Side chains at the interface of an antibody and a DUF3253 protein

We began with an antibody Fv that had no settled position on its target, a DUF3253 domain-containing protein from Chloroflexota. Every structure and outcome here reflected a computer's prediction of the interface, and none came from the bench.

The target: MPKPRKIRISDEAVFETILQLCAASWPDETVRPEDIAMTLYEPEWQALTKRIRLAVKQLAEAGHVQILRKGKPVSPDDFKGVYRVQLSDSFWHDTSDELITPAE

The starting design: VH: QITLKESGPTLVKPTQTLTLTCTFSGFSLSTGNVVVSWIRQPPGKALEWLASISWKGIAAYNPSLKSRLTVTKDTSKNQVVLTMTNMDPVDTATYYCARIIKLYFLYWGQGTLVTVSS VL: DIQMTQSPSSLSTSVGDRVTITCRASQDISNELAWYQQKPGKAPKLLIYDATNLLSGVASRFSGSGSGTDFTFTISSLQPEDVATYFCQQGFRAFATFGQGTKLEIK

Modelled complex:
Amino acid sequence: MPKPRKIRISDEAVFETILQLCAASWPDETVRPEDIAMTLYEPEWQALTKRIRLAVKQLAEAGHVQILRKGKPVSPDDFKGVYRVQLSDSFWHDTSDELITPAE
Amino acid sequence: QITLKESGPTLVKPTQTLTLTCTFSGFSLSTGNVVVSWIRQPPGKALEWLASISWKGIAAYNPSLKSRLTVTKDTSKNQVVLTMTNMDPVDTATYYCARIIKLYFLYWGQGTLVTVSS
Amino acid sequence: DIQMTQSPSSLSTSVGDRVTITCRASQDISNELAWYQQKPGKAPKLLIYDATNLLSGVASRFSGSGSGTDFTFTISSLQPEDVATYFCQQGFRAFATFGQGTKLEIK
Repeated sequence: MPKPRKIRISDEAVFETILQLCAASWPDETVRPEDIAMTLYEPEWQALTKRIRLAVKQLAEAGHVQILRKGKPVSPDDFKGVYRVQLSDSFWHDTSDELITPAE
Repeated sequence: QITLKESGPTLVKPTQTLTLTCTFSGFSLSTGNVVVSWIRQPPGKALEWLASISWKGIAAYNPSLKSRLTVTKDTSKNQVVLTMTNMDPVDTATYYCARIIKLYFLYWGQGTLVTVSS
Repeated sequence: DIQMTQSPSSLSTSVGDRVTITCRASQDISNELAWYQQKPGKAPKLLIYDATNLLSGVASRFSGSGSGTDFTFTISSLQPEDVATYFCQQGFRAFATFGQGTKLEIK
């Protein structure tokens, strides 16, 4: 039997795919982890489930996405079971908002 | 000083593809959290947001126009490029690029009028 | 989509008068609203952000109020240089939408 193919997907490709799929559905729809995995590696997408979960957690901690369960945002430190991913509102926020200063 | 400027054709024919370039200075898309947007205004009508592109190169599009729009960046040239396919006379408008600060458009280009006519 | 309905569409009044323009959002947007001034042939100029905050360098006769769905823009004493179109913009989601504008003229 041939050896299983080694998955050669970079972490950057995983992050980029998460963000691209979330952007495509913004703001009205959310993204399933399965859809992310199938986009990255359709033949054996189940092998990516844990890696995608870790990437989603990292992006959520950075404020780029939010993790949803039953349509409600949940903590990136405690999400189990079925979840969905969406760009956070803060993904589009310029963090230089201190440049807008009201007149005194 | 932060500046933005739109460049490209001022006259296109129906069905042609429009390509506009936003050239900016005083900031870079390689610096985190910068977002540049394209907004248009038909003569005498409301502004309409078209697209935004982030420092990560991720774009979001107005859903009503999404199939016709592509935005890309060239960070080394401080440029963002809008491509809009299948132009129609109703697409005649002034096209602006702008930079978002917080949720709002603080810095605008001067705008470029694009006329779509036979 | 969040729709912004602005009124009136035009207004003609005298120097020194108080001007009031309203925007209504189709859903609760908290305070995430901006007001712009646009003169003919020019890009919009941001005046007010987060419903009430004047941008640095904006004259104190301009003010904004409201939250939720109903927002008001006021010029306390109209000046000749205030002839322009004014419009609101919701910023609740990165998907910006704009009011149709109010053309302000002096009698």

Binder residues carry H: for the heavy chain or L: for the light chain, and target residues have no prefix. Numbering runs sequentially along each chain. Each candidate was made from the running best, initially the starting design, and compared with it.

1. We looked first at L:F95L, in CDR-L3, where L:Phe95 had no contacts we could trust. The mutation was predicted to be harmless but brought no gain, so it was set aside. The binder's placement remained uncertain.

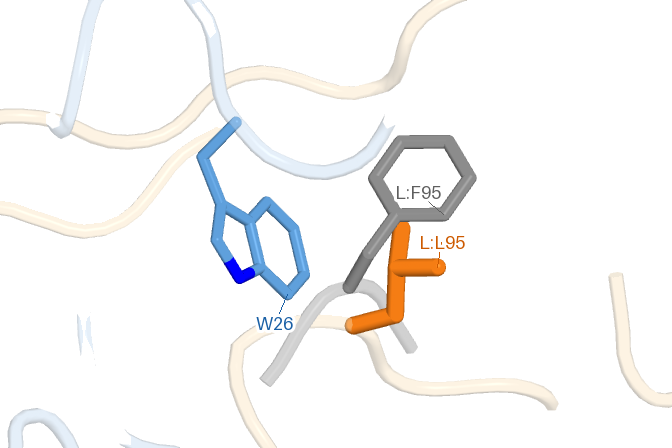
L:F95L is shown with target Trp26, the old side chain in gray, the new in orange and the target in blue. The close-ups each come from a single predicted structure, whose polar contacts are dashed; the discussion ignores those that don't recur across predictions.

2. H:L103S exchanged a CDR-H3 leucine, also without reliable contacts, for a small polar residue. This candidate scored about level with the start, which remained the running best. With neither design firmly placed, we learned little about the position.

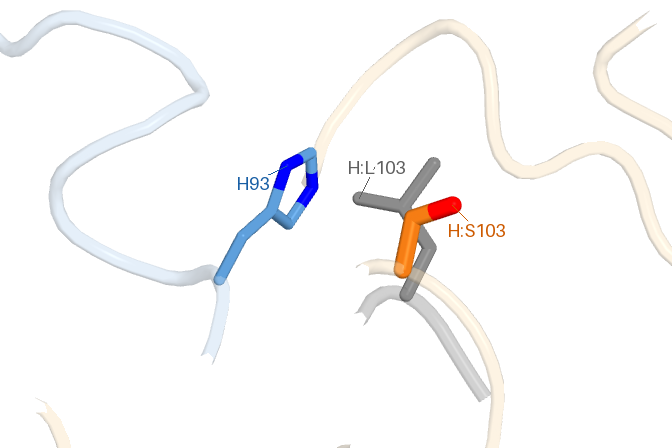
H:L103S is shown with target His93.

3. In CDR-L2, L:L54M replaced another leucine whose partners were unknown. It was computed to be neutral and was not kept. The methionine grazed target Pro102, apparently too lightly to matter.

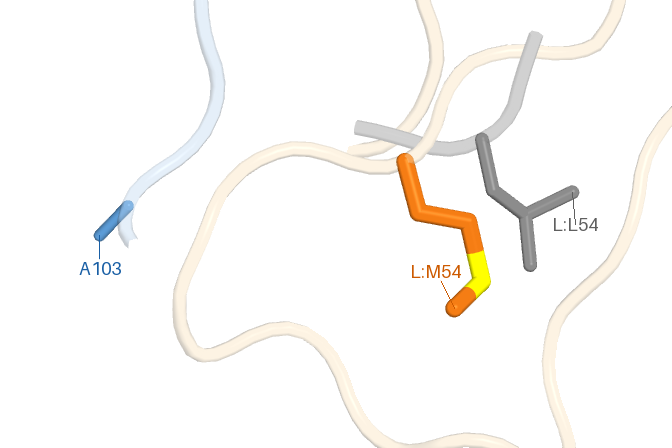
L:L54M is shown with target Ala103.

4. H:A60I enlarged a CDR-H2 alanine that had no assignable contacts. The candidate was predicted to bind more tightly and became the running best. The binder now had a defined position, with H:Ile60 resting against target Trp26 and Trp92. A branched hydrocarbon can probably reach both rings where a methyl group cannot, covering nonpolar surface on two target loops.

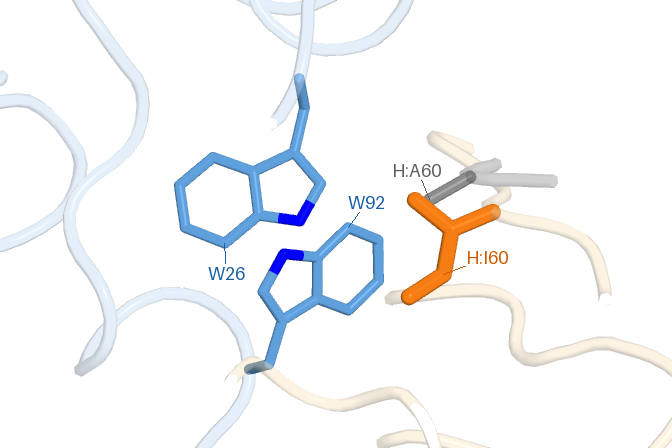
H:A60I is shown with target Trp26 and Trp92.

5. Next came H:S54F/H:I100L/H:L106K. In CDR-H2, H:Ser54 had lain against target Phe91 and Trp92. In CDR-H3, H:Ile100 had skimmed Trp92 and Asp94, while H:Leu106 had met Glu98. The combination scored below the running best and was dropped. The binder's placement became uncertain again, perhaps through crowding at H:54 or a new charge at H:106, but we could not separate the mutations.

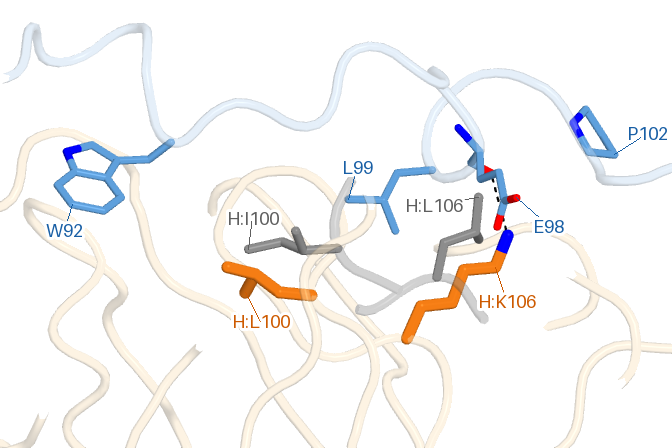
H:I100L/H:L106K is shown with target Trp92, Glu98, Leu99 and Pro102.

6. H:S52R lengthened a CDR-H2 serine that had only just reached target Trp92. Predicted binding was about unchanged, and the serine stayed. The arginine leaned on Trp92, while H:Ile101 gained target Asp94 and L:Tyr49 traded Leu99 for Ile100. However, H:Lys102 left Leu99 and H:Tyr107 lost its hydrogen bond to Glu98, so gains and losses may have cancelled.

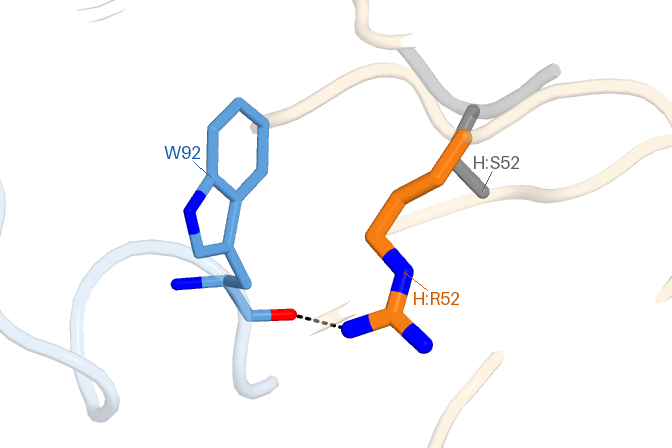
H:S52R is shown with target Trp92.

7. With H:I100K, a charge entered CDR-H3 where isoleucine had brushed target Trp92 and Asp94. It was predicted to be harmless and was not carried forward. The lysine made only glancing contact with Asp94 and formed no salt bridge. Opposite charges can be neighbors without pairing usefully.

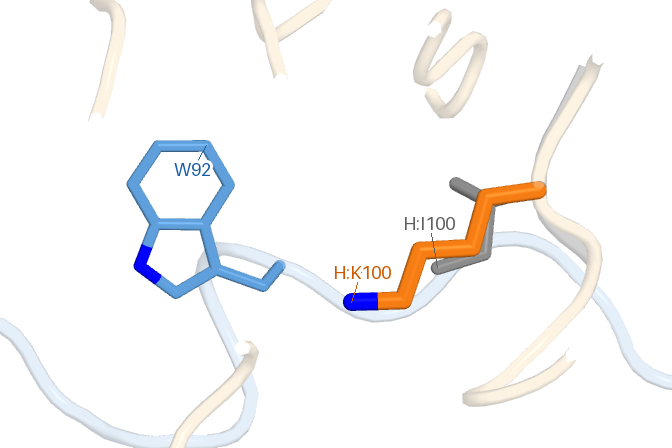
H:I100K is shown with target Trp92.

8. H:L106H changed just the CDR-H3 leucine that had rested against target Glu98. The mutation was computed to be unfavorable, so the leucine stayed. The binder could no longer be placed reliably. As with the lysine in candidate 5, a more polar side chain may have unsettled the loop's packing.

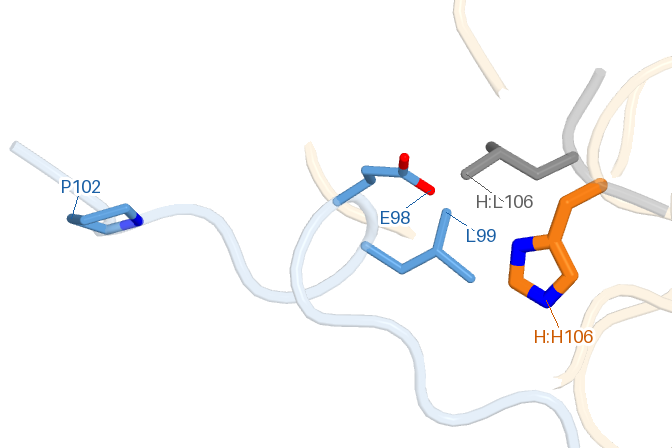
H:L106H is shown with target Glu98, Leu99 and Pro102.

9. Back in CDR-L3, L:R93W replaced an arginine that had lain along target Trp26 and formed a salt bridge with Asp89. This candidate scored far below the running best and was discarded. No dependable arrangement of the complex remained. Tryptophan cannot supply the charge that Asp89 paired with, a likely explanation, although its rigid bulk may also have interfered.

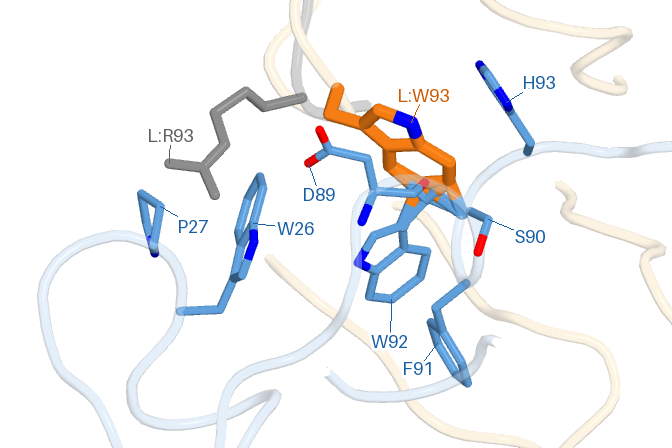
L:R93W is shown with target Trp26, Pro27 and Asp89 through His93.

10. L:S56R altered a CDR-L2 serine in faint contact with target Ile100 and Pro102. The computed effect was neutral, leaving the running best in place. Arginine touched the same residues just as faintly, and H:Tyr107 lost its hydrogen bond to Glu98. These nonpolar neighbors presumably offered a charge little to work with.

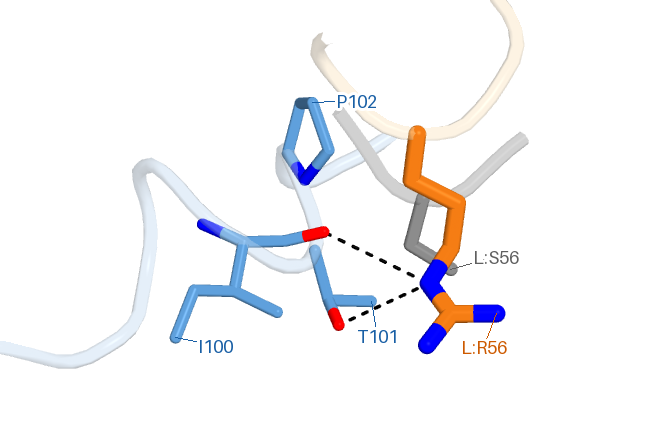
L:S56R is shown with target Ile100, Thr101 and Pro102.

11. L:F95L then returned, in a design where L:Phe95 sat against target Trp26 and Pro27. It was predicted to be helpful and joined the running best. Leucine retained only Pro27. Elsewhere, H:Ile101 gained Asp94, while H:Lys102 and L:Leu55 let go of Leu99. The smaller side chain may have let the surfaces settle together differently. Recall that this mutation did nothing in candidate 1: its value apparently depended on the footing that H:Ile60 supplied.

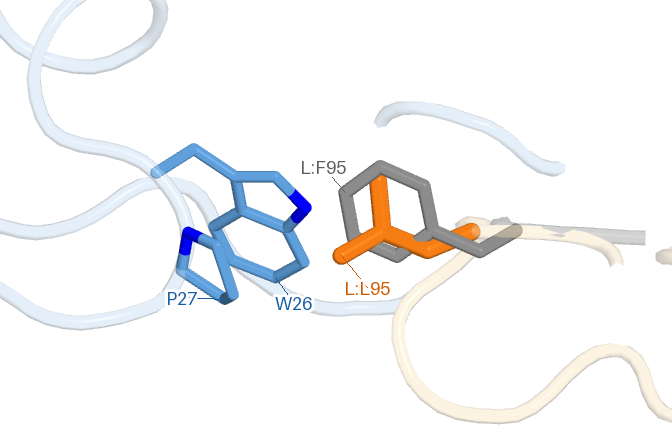
L:F95L is shown with target Trp26 and Pro27.

12. L:G91A added a methyl group to a CDR-L3 glycine with no consistent target contact. The candidate scored above the running best and replaced it. Alanine made no lasting contact either, but H:Trp49, H:Ser52 and H:Pro63 settled against target Trp26, Trp92 and Pro27, respectively. L:Arg93 lost its packing with Trp26 and Pro27, and its backbone hydrogen bond to Trp26. The benefit was probably indirect, perhaps because alanine restricts a loop's flexibility.

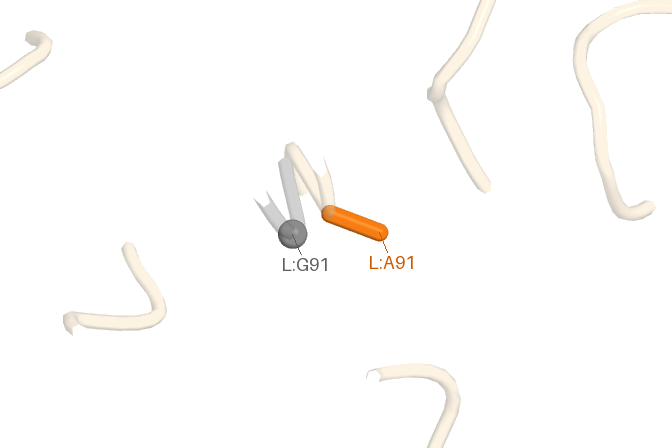
L:G91A is shown with the old binder laid onto the new pose and no target residue near enough to draw.

13. H:S52Y/H:R99K/H:I101V spanned two loops. In CDR-H2, H:Ser52 had contacted target Trp92. In CDR-H3, H:Arg99 had formed a salt bridge with Asp94, and H:Ile101 had lain against Asp94 and Ile100. The set was computed to be favorable, and all three were carried forward. H:Tyr52 kept Trp92, H:Val101 met Glu98 and Leu99, and H:Lys99 had no regular partner, while L:Ala94 moved from Trp92 to Asp89. Aromatic packing or a better CDR-H3 fit may have outweighed the lost salt bridge, but no single mutation could take the credit.

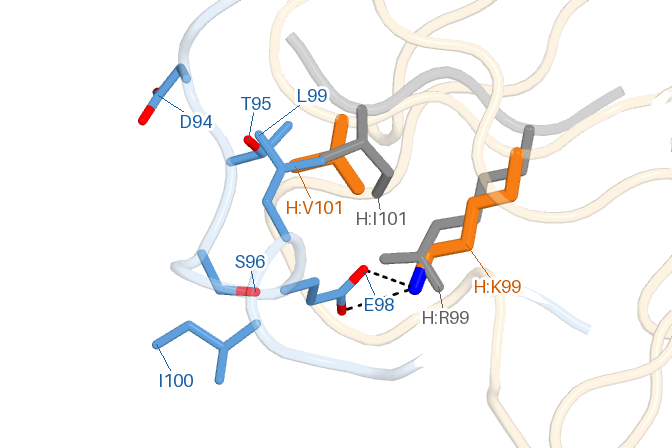
H:R99K/H:I101V is shown with target Asp94 through Ser96 and Glu98 through Ile100.

14. H:Y61W enlarged a CDR-H2 tyrosine at the fringe of target Trp26. This candidate was predicted to bind more weakly, so the tyrosine remained. Tryptophan made the same marginal contact, and the contacts did not explain the loss.

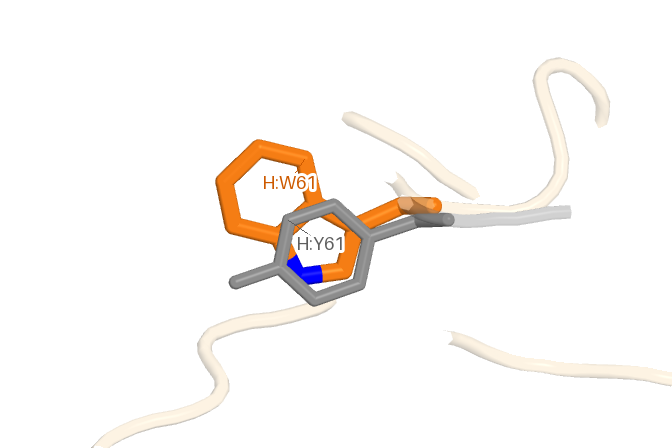
H:Y61W is shown with no target residue near enough to draw.

15. H:Y52F/H:Y61P/H:Y104W replaced three tyrosines. H:Tyr52 had pressed against target Trp92, H:Tyr61 had grazed Trp26, and H:Tyr104, in CDR-H3, had rested on Leu99. Together they were predicted to be very harmful and were dropped. H:Phe52 still met Trp92, but H:Pro61 only brushed Gln20, and H:Trp104 scarcely reached Leu99. The binder shifted, bringing H:Trp55 to His64 and moving H:Ile58 from Phe91 to Glu16. H:Ile60 traded Trp92 for Phe91, and H:Pro63 left Trp26. Proline may have distorted CDR-H2, though it was never tested alone.

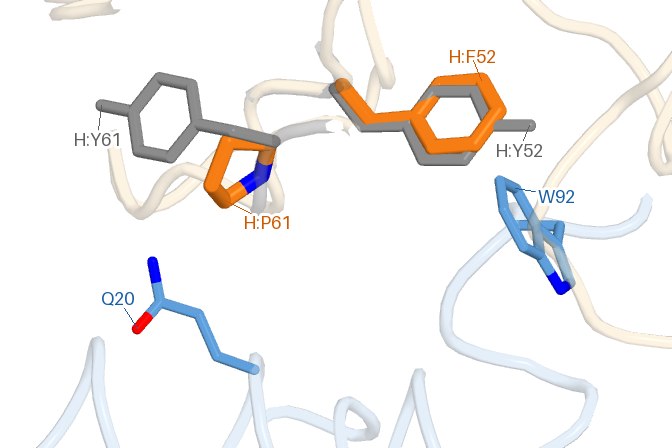
H:Y52F/H:Y61P is shown with target Gln20 and Trp92, the old binder laid onto the new pose.

16. In CDR-H1, H:N33T replaced an asparagine lying against target Asp94. It scored about even with the running best and was not retained. Threonine hydrogen-bonded to Asp94 and Thr95, including the Thr95 backbone. Such bonds compete with bonds to water, which may be why they brought no net gain.

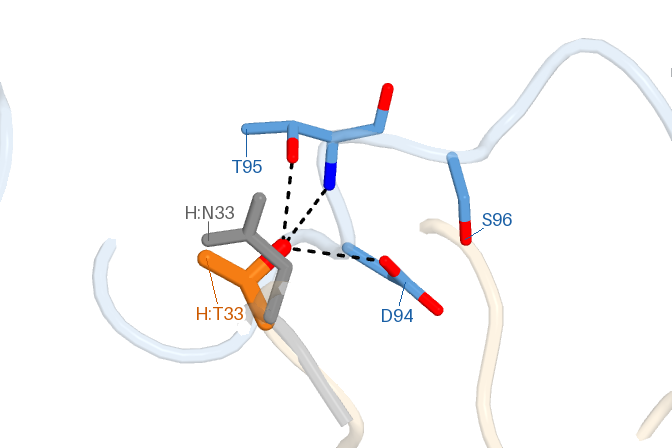
H:N33T is shown with target Asp94, Thr95 and Ser96.

17. H:I58R put a charge in CDR-H2, where isoleucine had nestled against target Phe91 and the helix residues Leu19 and Gln20. The candidate was predicted to bind much more weakly, and isoleucine stayed. Arginine lay along Leu19, Gln20 and Ala23, formed a salt bridge with Glu16 and hydrogen-bonded to its backbone. H:Lys56 paired with Glu16 too. Yet both H:Arg58 and H:Ser54 were off Phe91, and H:Pro63 lost Trp26. The new charge pairs apparently could not repay the lost packing against those rings.

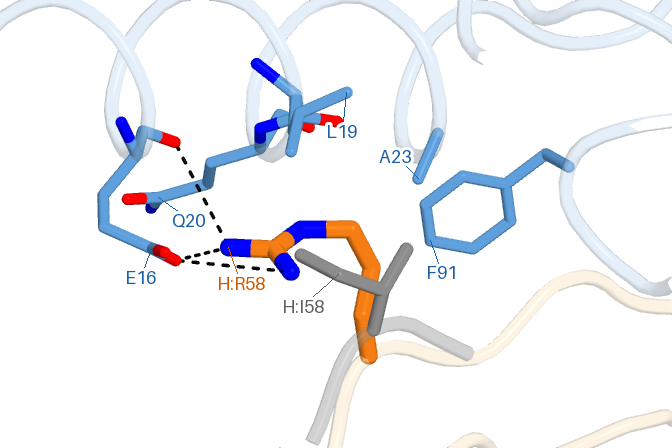
H:I58R is shown with target Glu16, Leu19, Gln20, Ala23 and Phe91.

The best design overall was candidate 13, carrying H:S52Y/H:A60I/H:R99K/H:I101V and L:G91A/L:F95L. It scored far above the start, and its interface was predicted with confidence.

Its sequence: VH: QITLKESGPTLVKPTQTLTLTCTFSGFSLSTGNVVVSWIRQPPGKALEWLAYISWKGIAIYNPSLKSRLTVTKDTSKNQVVLTMTNMDPVDTATYYCAKIVKLYFLYWGQGTLVTVSS VL: DIQMTQSPSSLSTSVGDRVTITCRASQDISNELAWYQQKPGKAPKLLIYDATNLLSGVASRFSGSGSGTDFTFTISSLQPEDVATYFCQQAFRALATFGQGTKLEIK

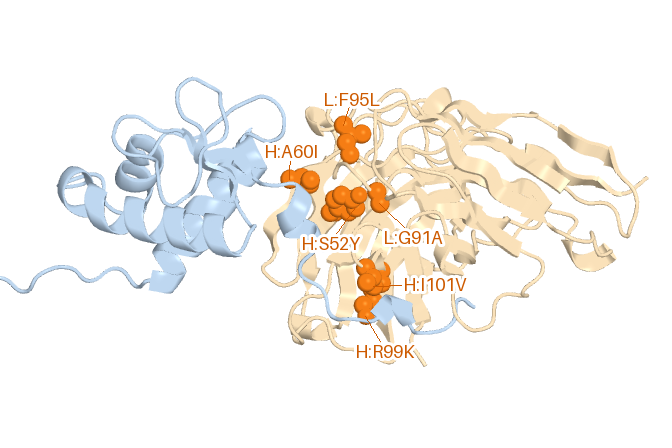
The final complex is shown with the target in pale blue, the binder in pale orange and side chains that differ from the start as orange spheres.

So what did this target want? The predictions favored nonpolar cover for its aromatic residues Trp26, Phe91 and Trp92. CDR-H2 supplied much of it through branched side chains, with H:Ile60 against Ala23 and both tryptophans, and H:Ile58 against Leu19, Gln20 and Phe91. The small H:Ser54 also met Phe91. H:Tyr52, H:Val35 and H:Leu103 gathered around Trp92, while H:Trp49, H:Pro63 and L:Leu95 met Trp26. A further hydrophobic patch, at Leu99, was covered by H:Val101, H:Tyr104 and L:Tyr49.

Among polar contacts, the predictions favored a positive charge at L:93, paired with Asp89. The backbone of L:Ala94 also bonded to Asp89, and H:Lys66 bonded to the backbone of Ala24 and Trp26. Once the binder was seated, CDR-L3 did better with alanine than glycine at L:91, and with leucine than phenylalanine at L:95.

The predictions argued against arginine at H:58, tryptophan at L:93 or H:61, and histidine at H:106. Above all, they favored keeping the Asp89 salt bridge and the packing around the target's aromatic rings over adding polar contacts at their expense.